# Mutating a minibinder against a Nudix hydrolase domain-containing protein

The target was a Nudix hydrolase domain-containing protein.

Target sequence: MAAPNGSRCFTWNSPGHISPMTVRPVVKRTARAVLLDGDDLILIKRTKPGVDPYWVTPGGGVEPEDETVVDALHREVHEELGAKIVDVVPCFVDTVEHIGEDGGATGVKVQHFFVCRLESMDIGLRHGPEIEEPCGEYEIVHVPFTRVGIASVHLVPLSLRHYLDGNIEGVRAMHAPDLG

Starting minibinder sequence: MKSDLLKGYDISITNEEKVQIAIDVFEEFYPGKKFEVVSVEEEPESLQVLVRFKAGGKRVRITVARGKLLDQ

Folding the sequences together gives this model.
């Protein structure tokens, strides 16, 4: 039977894989923090000459030395903010095509987003390529974690902005005690 | 890369691939825990994948979006 109008639900069967599912290889992964500090979202504002400012979540690429995506998340947040985070919960995954450059593989880039809370921040502990050899300026900013606050900045990627715009309360609920 | 070839061969992420990505995320984040997919809800730009962990029955949802190569 066709799914109900207005909602595109479908039954997920546990497939026997009779029809091969086309799964392109994951060739790159990133780990990024939807980092909450009380009622604020912590972002990094990037400013380069001749380019309008844009805002990104703290985070970056998963490296071979990272044991897990969450390990990469902790490493990147510490590098970029000098911060420690707690209550890490996966909330959003962005999937994009990745077109390989010279020597690189073509496939899927999976961008992992985790809601988490700020435990502490010491900007004196920041390190890594953005601090040591910057390609423009970056600035740690607090933006109200509201639809209006998120709309007030050019948050990248657009898919994350759309997700947060529709899911503010759902994201907050991921840390709320449910039923005690 | 030639732009005409890219237009003719737009590599898209299927719903099956998105569900598999969500499963992989849950396996990595919750290692050793058994779960099953209990619903998949398609939205205009994303899938919402709900799983239930077999021990205790806890349900967890993650949204998987189809990102774009270029911002709008």
């Amino acid at each position: 039977m066709a799914a109900p109008n207005g909602s595109r639900c479908f039954t997920w069967n546990s497939p026997g894989h009779i029809s091969p599912m086309t799964v392109r290889p994951v060739v790159k992964r990133t780990a990024r923090a939807v980092l909450l500090d009380g009622d604020d979202l912590i972002l990094i504002k990037r400013t380069k000459p001749g380019v309008d400012p844009y805002w990104v979540t703290p985070g970056g690429g998963v490296e071979p030395e990272d044991e897990t995506v969450v390990d990469a998340l902790h490493r990147e947040v510490h590098e970029e903010l000098g911060a420690k985070i707690v209550d890490v919960v996966p909330c959003f995954v962005d999937t994009v095509e990745h077109i390989g450059e010279d020597g690189g593989a073509t496939g899927v880039k999976v961008q992992h987003f985790f809601v988490c809370r700020l435990e502490s921040m010491d900007i004196g502990l920041r390190h890594g390529p953005e601090i040591e050899e910057p390609c423009g300026e970056y600035e740690i900013v607090h933006v109200p974690f509201t639809r209006v606050g998120i709309a007030s900045v050019h948050l990248v990627p657009l898919s994350l902005r759309h997700y947060l715009d529709g899911n503010i309360e759902g994201v907050r609920a991921m840390h709320a005690p449910d039923l005690g | 890369m030639k732009s005409d070839l890219l237009k003719g061969y737009d590599i898209s992420i299927t719903n099956e691939e998105k569900v598999q990505i969500a499963i992989d995320v849950f396996e990595e984040f919750y290692p050793g825990k058994k779960f099953e997919v209990v619903s998949v809800e398609e939205e205009p730009e994303s899938l919402q994948v709900l799983v239930r962990f077999k021990a205790g029955g806890k349900r967890v949802r993650i949204t998987v979006a189809r990102g774009k190569l270029l911002d709008q």

All structures and binding outcomes described here came from computational prediction, and none was measured.

## Step 1: Ser12Glu + Ile62Ala

Ser12Glu + Ile62Ala was a predicted loss for binding. The pair added a negative charge to a binder loop and trimmed a hydrophobic side chain on its third strand. Neither the starting design nor the variant could be placed reliably on the target, so there were no contacts to explain the result. Both mutations were dropped.

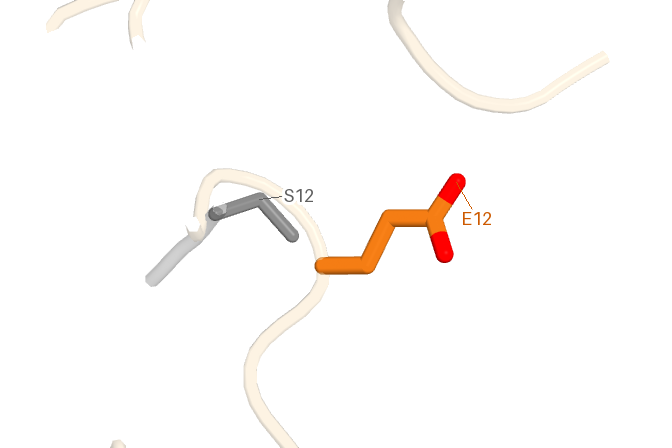
Ser12Glu, with the old binder overlaid on the new pose and no target residue near enough to draw; close-ups show the old side chain in gray, the new in orange and target residues in blue. Each close-up shows one of several predicted models, with close polar atoms joined by dashes; only those that persist from model to model count as bonds in the text.

## Step 2: Phe29Arg + Leu69Ile

The Phe29Arg + Leu69Ile substitutions reduced predicted affinity for the target. One replaced an aromatic ring on the binder's second helix with a positive charge, and the other moved a branch point in a loop side chain. The docking was again uncertain, and the starting design remained the best so far.

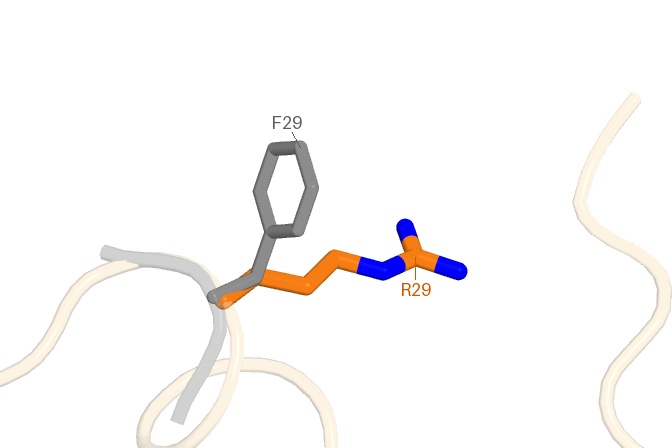
Phe29Arg, with the old binder overlaid on the new pose and no target residue within drawing range.

## Step 3: Gln48Arg + Gln72Phe

When the binder took on Gln48Arg + Gln72Phe, the result was a predicted improvement in binding, and a credible pose emerged. Arg48, on the second strand, made no consistent contact, while Phe72, at the C-terminus, only grazed the target's His154. So little direct contact hardly explained the gain, and neither mutation could be credited alone. Both were carried forward.

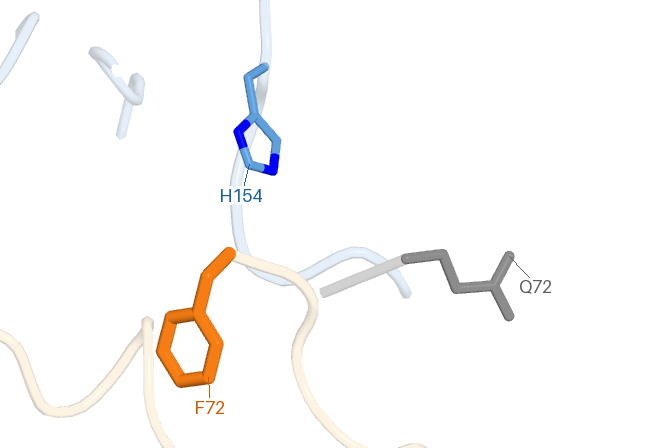
Gln72Phe beside the target's His154, with the old binder overlaid on the new pose.

## Step 4: Lys2Ile + Phe29Leu

As for Lys2Ile + Phe29Leu, the binder ended up binding worse in the model and lost its defined pose. Lys2, in the first helix, had merely brushed the target's Arg46. Phe29, however, had nestled against a hydrophobic patch of the target's Val70, Val88, Val89, Pro90 and Phe114.

Leucine is hydrophobic too, but smaller, and may have covered that patch less well than a flat ring. This would fit the setback with Arg29, although neither replacement was tested alone. The pair was discarded.

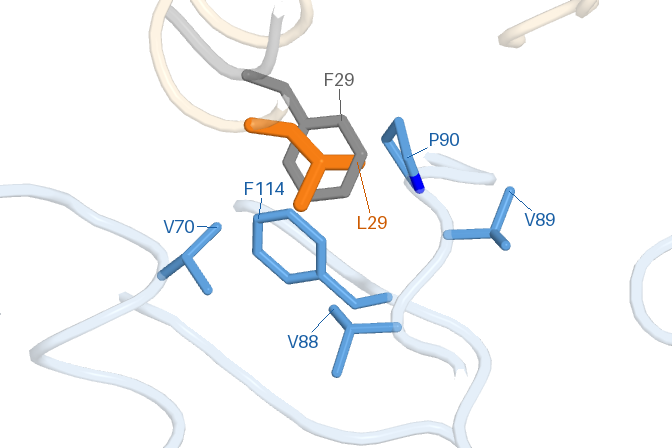
Phe29Leu with the target's Val70, Val88, Val89, Pro90 and Phe114.

## Step 5: Ile62Leu

Ile62Leu was computed to be roughly binding-neutral. Ile62 had rested on Pro90, Cys91 and Val93 of a target strand, and leucine kept those neighbors while also reaching Phe92. The surface seemed to accept either isomer, and the extra contact brought no clear benefit. The best design so far kept its isoleucine.

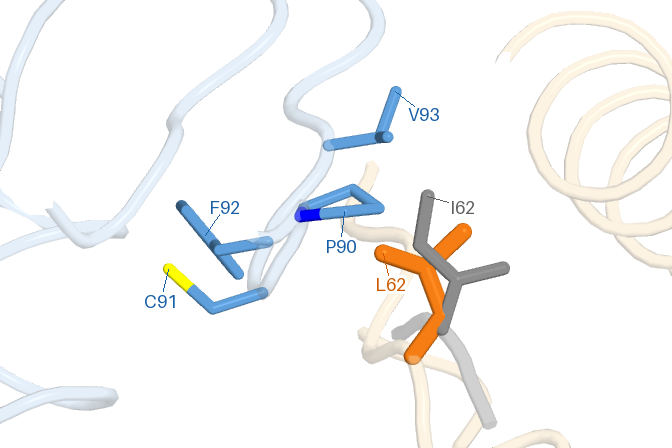
Ile62Leu against the target's Pro90, Cys91, Phe92 and Val93.

## Step 6: Ile13Val + Ser46Phe

The Ile13Val + Ser46Phe substitutions enhanced predicted affinity. Shortening the binder's loop residue 13 removed only glancing contacts with the target's Arg24 and Thr95. On the second strand, Ser46 had made no lasting contact, whereas Phe46 lay against the target's Phe92, His162 and Tyr163. A ring among other rings was a plausible source of the gain, though it was not isolated.

The binder also moved. Its Glu45 gained a hydrogen bond to the target's His162, while its Glu16 left Met21, Val25 left Pro90, and Gly67 lost a backbone hydrogen bond with Thr95. Both mutations were kept.

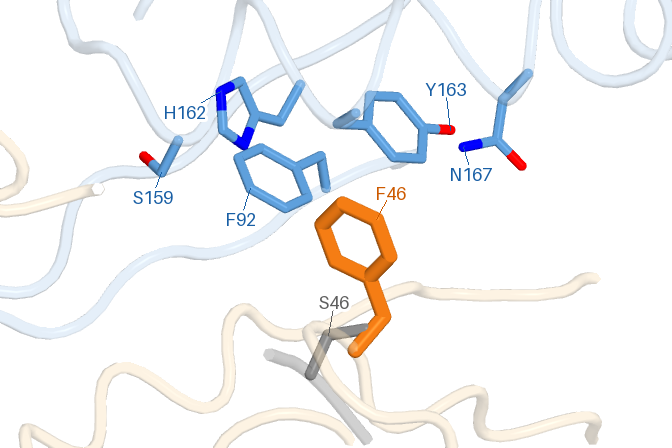
Ser46Phe among the target's Phe92, Ser159, His162, Tyr163 and Asn167.

## Step 7: Phe72Gln

With Phe72Gln, which restored the original terminal residue, the result was an improvement in modelled binding. Phe72 no longer had a regular partner on the target, and in a shifted pose Gln72 lightly touched the target's Leu158 and His162. A polar amide probably suited this position better than an unburied ring, though such faint contacts settled little. The reversion was carried forward, with Arg48 still in place.

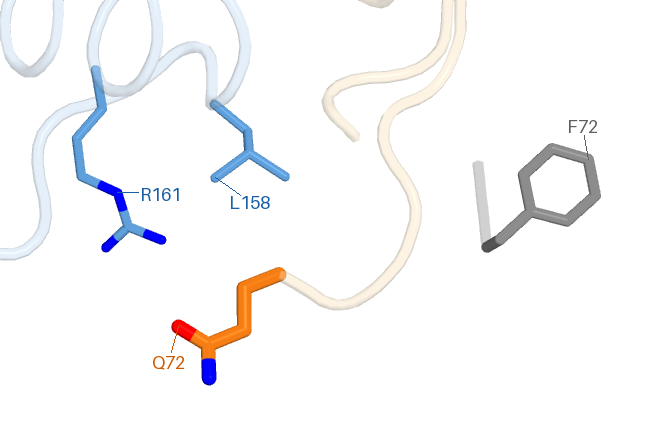
Phe72Gln near the target's Leu158 and Arg161, with the old binder overlaid on the new pose.

## Step 8: Val37Ile

As for Val37Ile, the binder was predicted to end up binding worse. Val37, on the first strand, had no persistent contact, and isoleucine just reached the target's Thr11 as the pose changed. The extra methylene may have disturbed the fit, but the contacts showed no clear cause. Valine stayed.

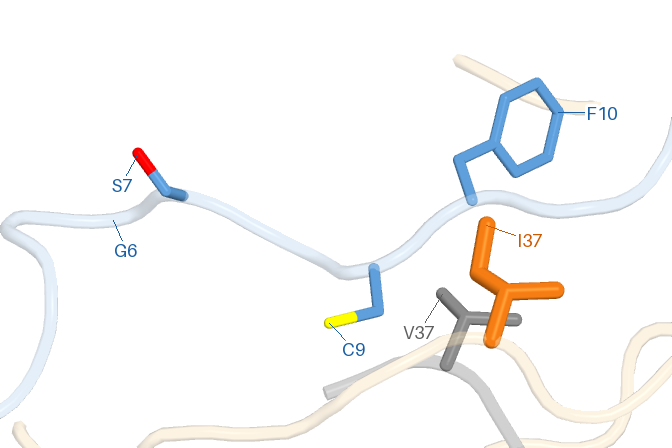
Val37Ile near the target's Gly6, Ser7, Cys9 and Phe10.

## Step 9: Phe46Trp

Phe46Trp was a loss for predicted binding. Tryptophan met the same target residues as phenylalanine, Phe92, His162 and Tyr163, but the binder shifted and its Glu45 lost the hydrogen bond to His162. Its first strand gained contacts, with Val37 on the target's Trp12 and backbone hydrogen bonds from Val40 to Phe10 and from Glu42 to Arg8. These evidently did not compensate, perhaps because the indole was too bulky for the earlier arrangement. Phe46 was retained.

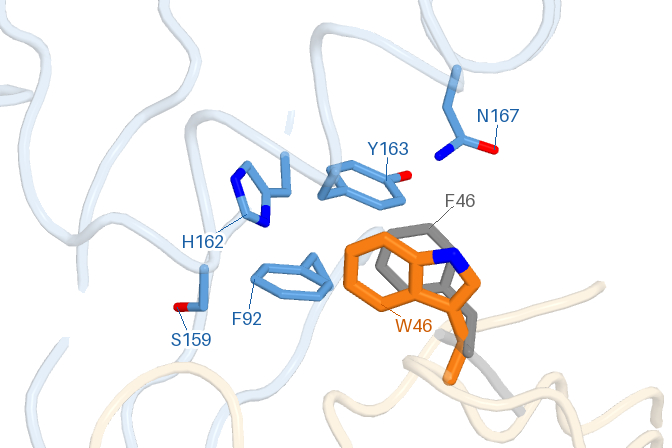
Phe46Trp among the target's Phe92, Ser159, His162, Tyr163 and Asn167.

## Step 10: Ile62Leu

The Ile62Leu substitution, made on the updated binder, enhanced computed affinity. As before, leucine added the target's Phe92 to the contacts with Pro90, Cys91 and Val93. This time the binder's N-terminal region also engaged, with Leu5 on the target's Arg32 and Val56, and Leu6 on Val156. The local change matched that in step 5, so its value apparently depended on the surrounding sequence and pose. Leu62 was adopted.

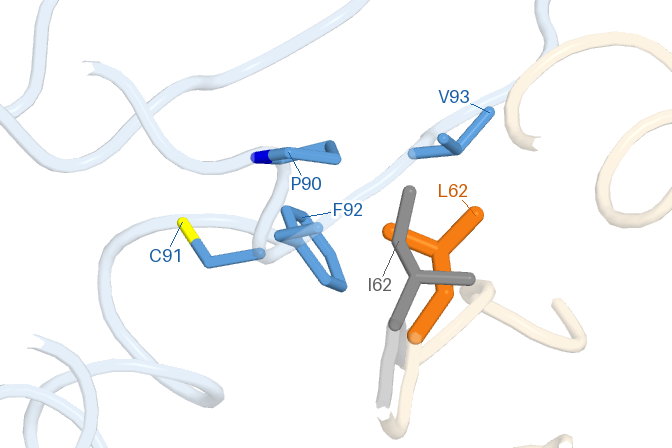
Ile62Leu on the updated binder, against the target's Pro90, Cys91, Phe92 and Val93.

## Step 11: Ile11Asp + Glu43Arg + Lys68Phe

When the binder took on Ile11Asp + Glu43Arg + Lys68Phe, the result was a large predicted improvement in binding. Neither loop residue 11 nor first-strand residue 43 held a contact with the target before or after. In another loop, Phe68 settled on the target's Leu158, offering a hydrophobic face where lysine had made no steady contact.

The pose changed as well. The binder's Val13 now met the target's Thr95 and Val96, and its Glu17 met Arg24. Its Asp4 gave up a salt bridge with Lys109, and Leu5 left Arg32 and Val56. This step alone could not divide the credit, and all three mutations went forward.

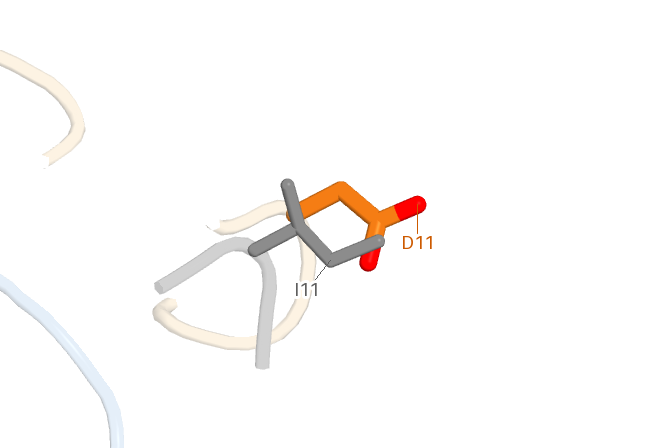
Ile11Asp, with no target residue close enough to be drawn.

## Step 12: Val40Asp + Thr63Leu

As for Val40Asp + Thr63Leu, the binder ended up binding far worse in the prediction. Val40 had leaned on the target's Phe10. Thr63 had paired its backbone with the target's Cys91 and Val93 while packing against Phe92 and Tyr163. Neither replacement held a contact. The binder moved, and its new contacts with the target's Thr95 and Glu97 came with losses that included Asp10's packing on Val96.

Aspartate is a poor partner for an aromatic face. Leucine can make the same backbone bonds as threonine, but its greater bulk and lack of beta-branching may have upset the strand pairing. Either could have done the damage, and both were dropped.

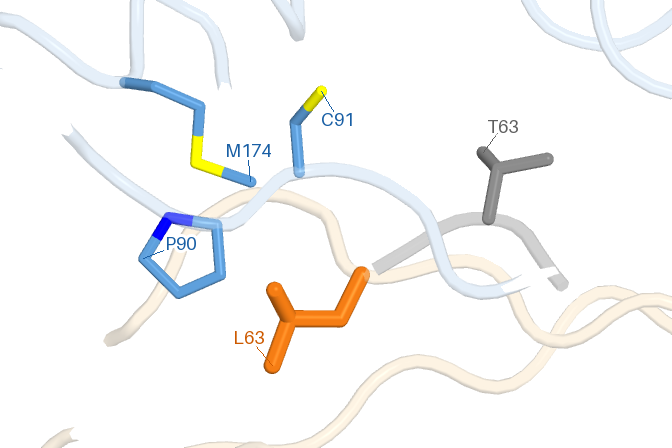
Thr63Leu with the target's Pro90, Cys91 and Met174, the old binder overlaid on the new pose.

## Step 13: Gln20Tyr

Gln20Tyr was a large predicted loss for binding. Gln20, on the second helix, had rested on the target's Val23, and tyrosine kept that contact and added Ile18. But the binder shifted. Its Glu28 gained packing on the target's Val69 while losing a salt bridge with Arg29, and its Asp71 left Val156 and Pro157. The larger ring seemed to gain local packing at the expense of the wider fit, so glutamine stayed.

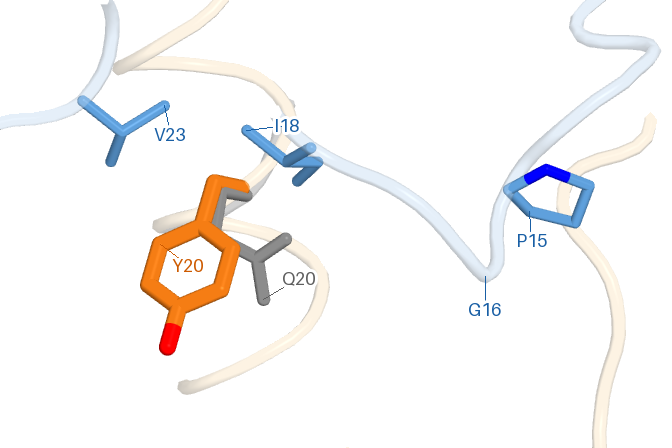
Gln20Tyr beside the target's Pro15, Gly16, Ile18 and Val23.

## Step 14: Leu62Met + Thr63Leu

The Leu62Met + Thr63Leu substitutions sharply reduced predicted affinity, leaving no trustworthy pose. Together, the binder's Leu62 and Thr63 had gripped the target strand from Pro90 to Val93, and a flexible methionine may have held it less firmly. Thr63Leu had now appeared in two severe losses, which made it the likelier culprit, though it was never tested alone. Neither mutation was kept.

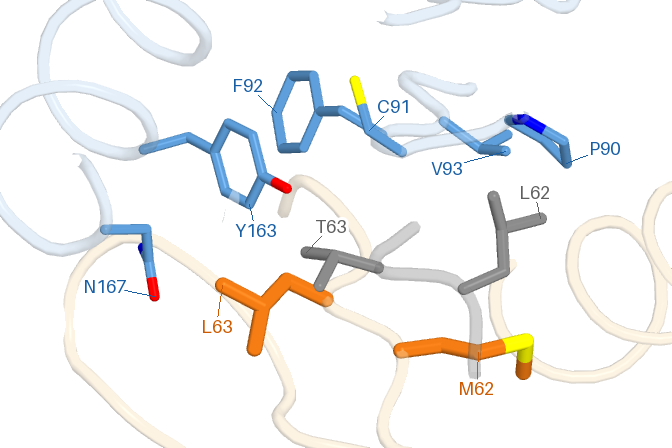
Leu62Met + Thr63Leu with the target's Pro90, Cys91, Phe92, Val93, Tyr163 and Asn167.

## Step 15: Glu41Asp

With Glu41Asp, the result was an expected loss of binding. Glu41, on the first strand, had just reached the target's Arg8, and the shorter aspartate did not. In the altered pose the binder's Ser12 gained a hydrogen bond to the target's Glu97, but Phe68 left Leu158 and Asp71 left Val156 and Pro157. Since the charge was unchanged, shorter reach or aspartate's weaker preference for strands may have mattered. Glu41 remained.

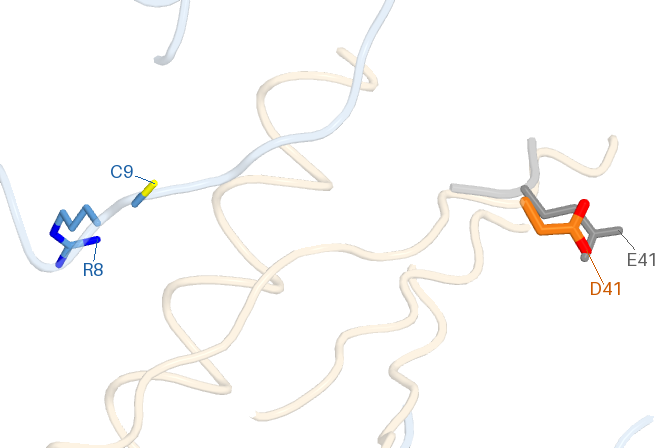
Glu41Asp near the target's Arg8 and Cys9.

## Step 16: Arg43Glu

As for Arg43Glu, the binder was modelled as binding far worse. Neither side chain contacted the target consistently, yet the pose changed. The binder's Glu45 regained its hydrogen bond to the target's His162 and Phe46 returned to Phe92 and His162, while Tyr9 lost its hold on Leu158, Ser159 and His162.

This reversion isolated one mutation from step 11 and showed that Arg43 mattered in this background. Its effect was presumably indirect, perhaps through the charge balance of a strand that also carried Glu41 and Glu42. Arg43 was kept.

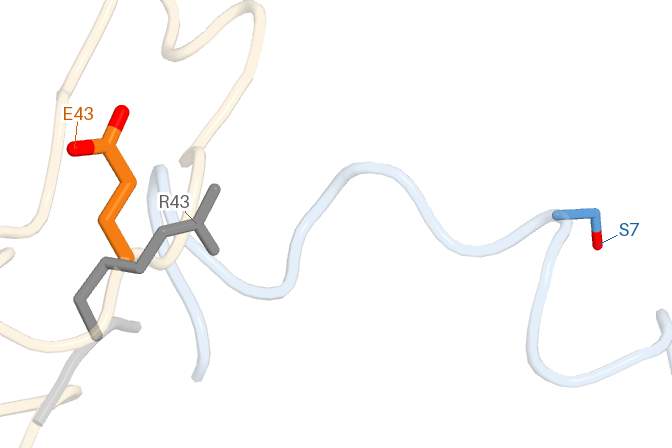
Arg43Glu near the target's Ser7.

## The best design and what the target wants

The best design overall came from step 11. It differed from the start by Ile11Asp + Ile13Val + Glu43Arg + Ser46Phe + Gln48Arg + Ile62Leu + Lys68Phe, and had a confidently modelled interface and far better predicted binding.

Final sequence: MKSDLLKGYDDSVTNEEKVQIAIDVFEEFYPGKKFEVVSVEERPEFLRVLVRFKAGGKRVRLTVARGFLLDQ

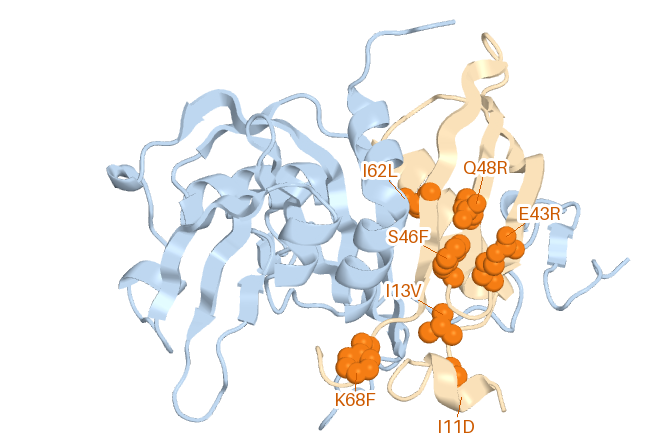
The whole final complex, with the target in pale blue, the binder in pale orange and side chains that differ from the start as orange spheres.

The predictions favored a binder that paired with the target's strand at Cys91, Val93 and Thr95, using the backbone of Thr63, Ala65 and Gly67. Beside that pairing, they favored leucine at binder position 62 and a compact threonine at 63. The binder's second helix supplied hydrophobic cover, with Phe29 on the target's Val70, Val88, Pro90 and Phe114, Val25 on Pro90, and Ile21 on Val26 and Val110.

Around this core, the binder's Glu17 and Glu28 formed salt bridges with the target's Arg24 and Arg29, and its Val37 and Val40 rested on Trp12 and Phe10. Aromatic binder residues suited the target's helix, with Tyr9 on Leu158, Ser159 and His162, and Phe68 on Leu158. Phe46 was no longer part of the final interface. Toward the edges, the predictions favored arginine at 43, glutamate at 41 and glutamine at 72.

They disfavored extra bulk at binder positions 20, 37 and 46 in the backgrounds tested and, less certainly because the mutations came in pairs, replacing Phe29, Val40 or Thr63. An added contact was a poor guide on its own, since several were gained while the binder slipped away from others.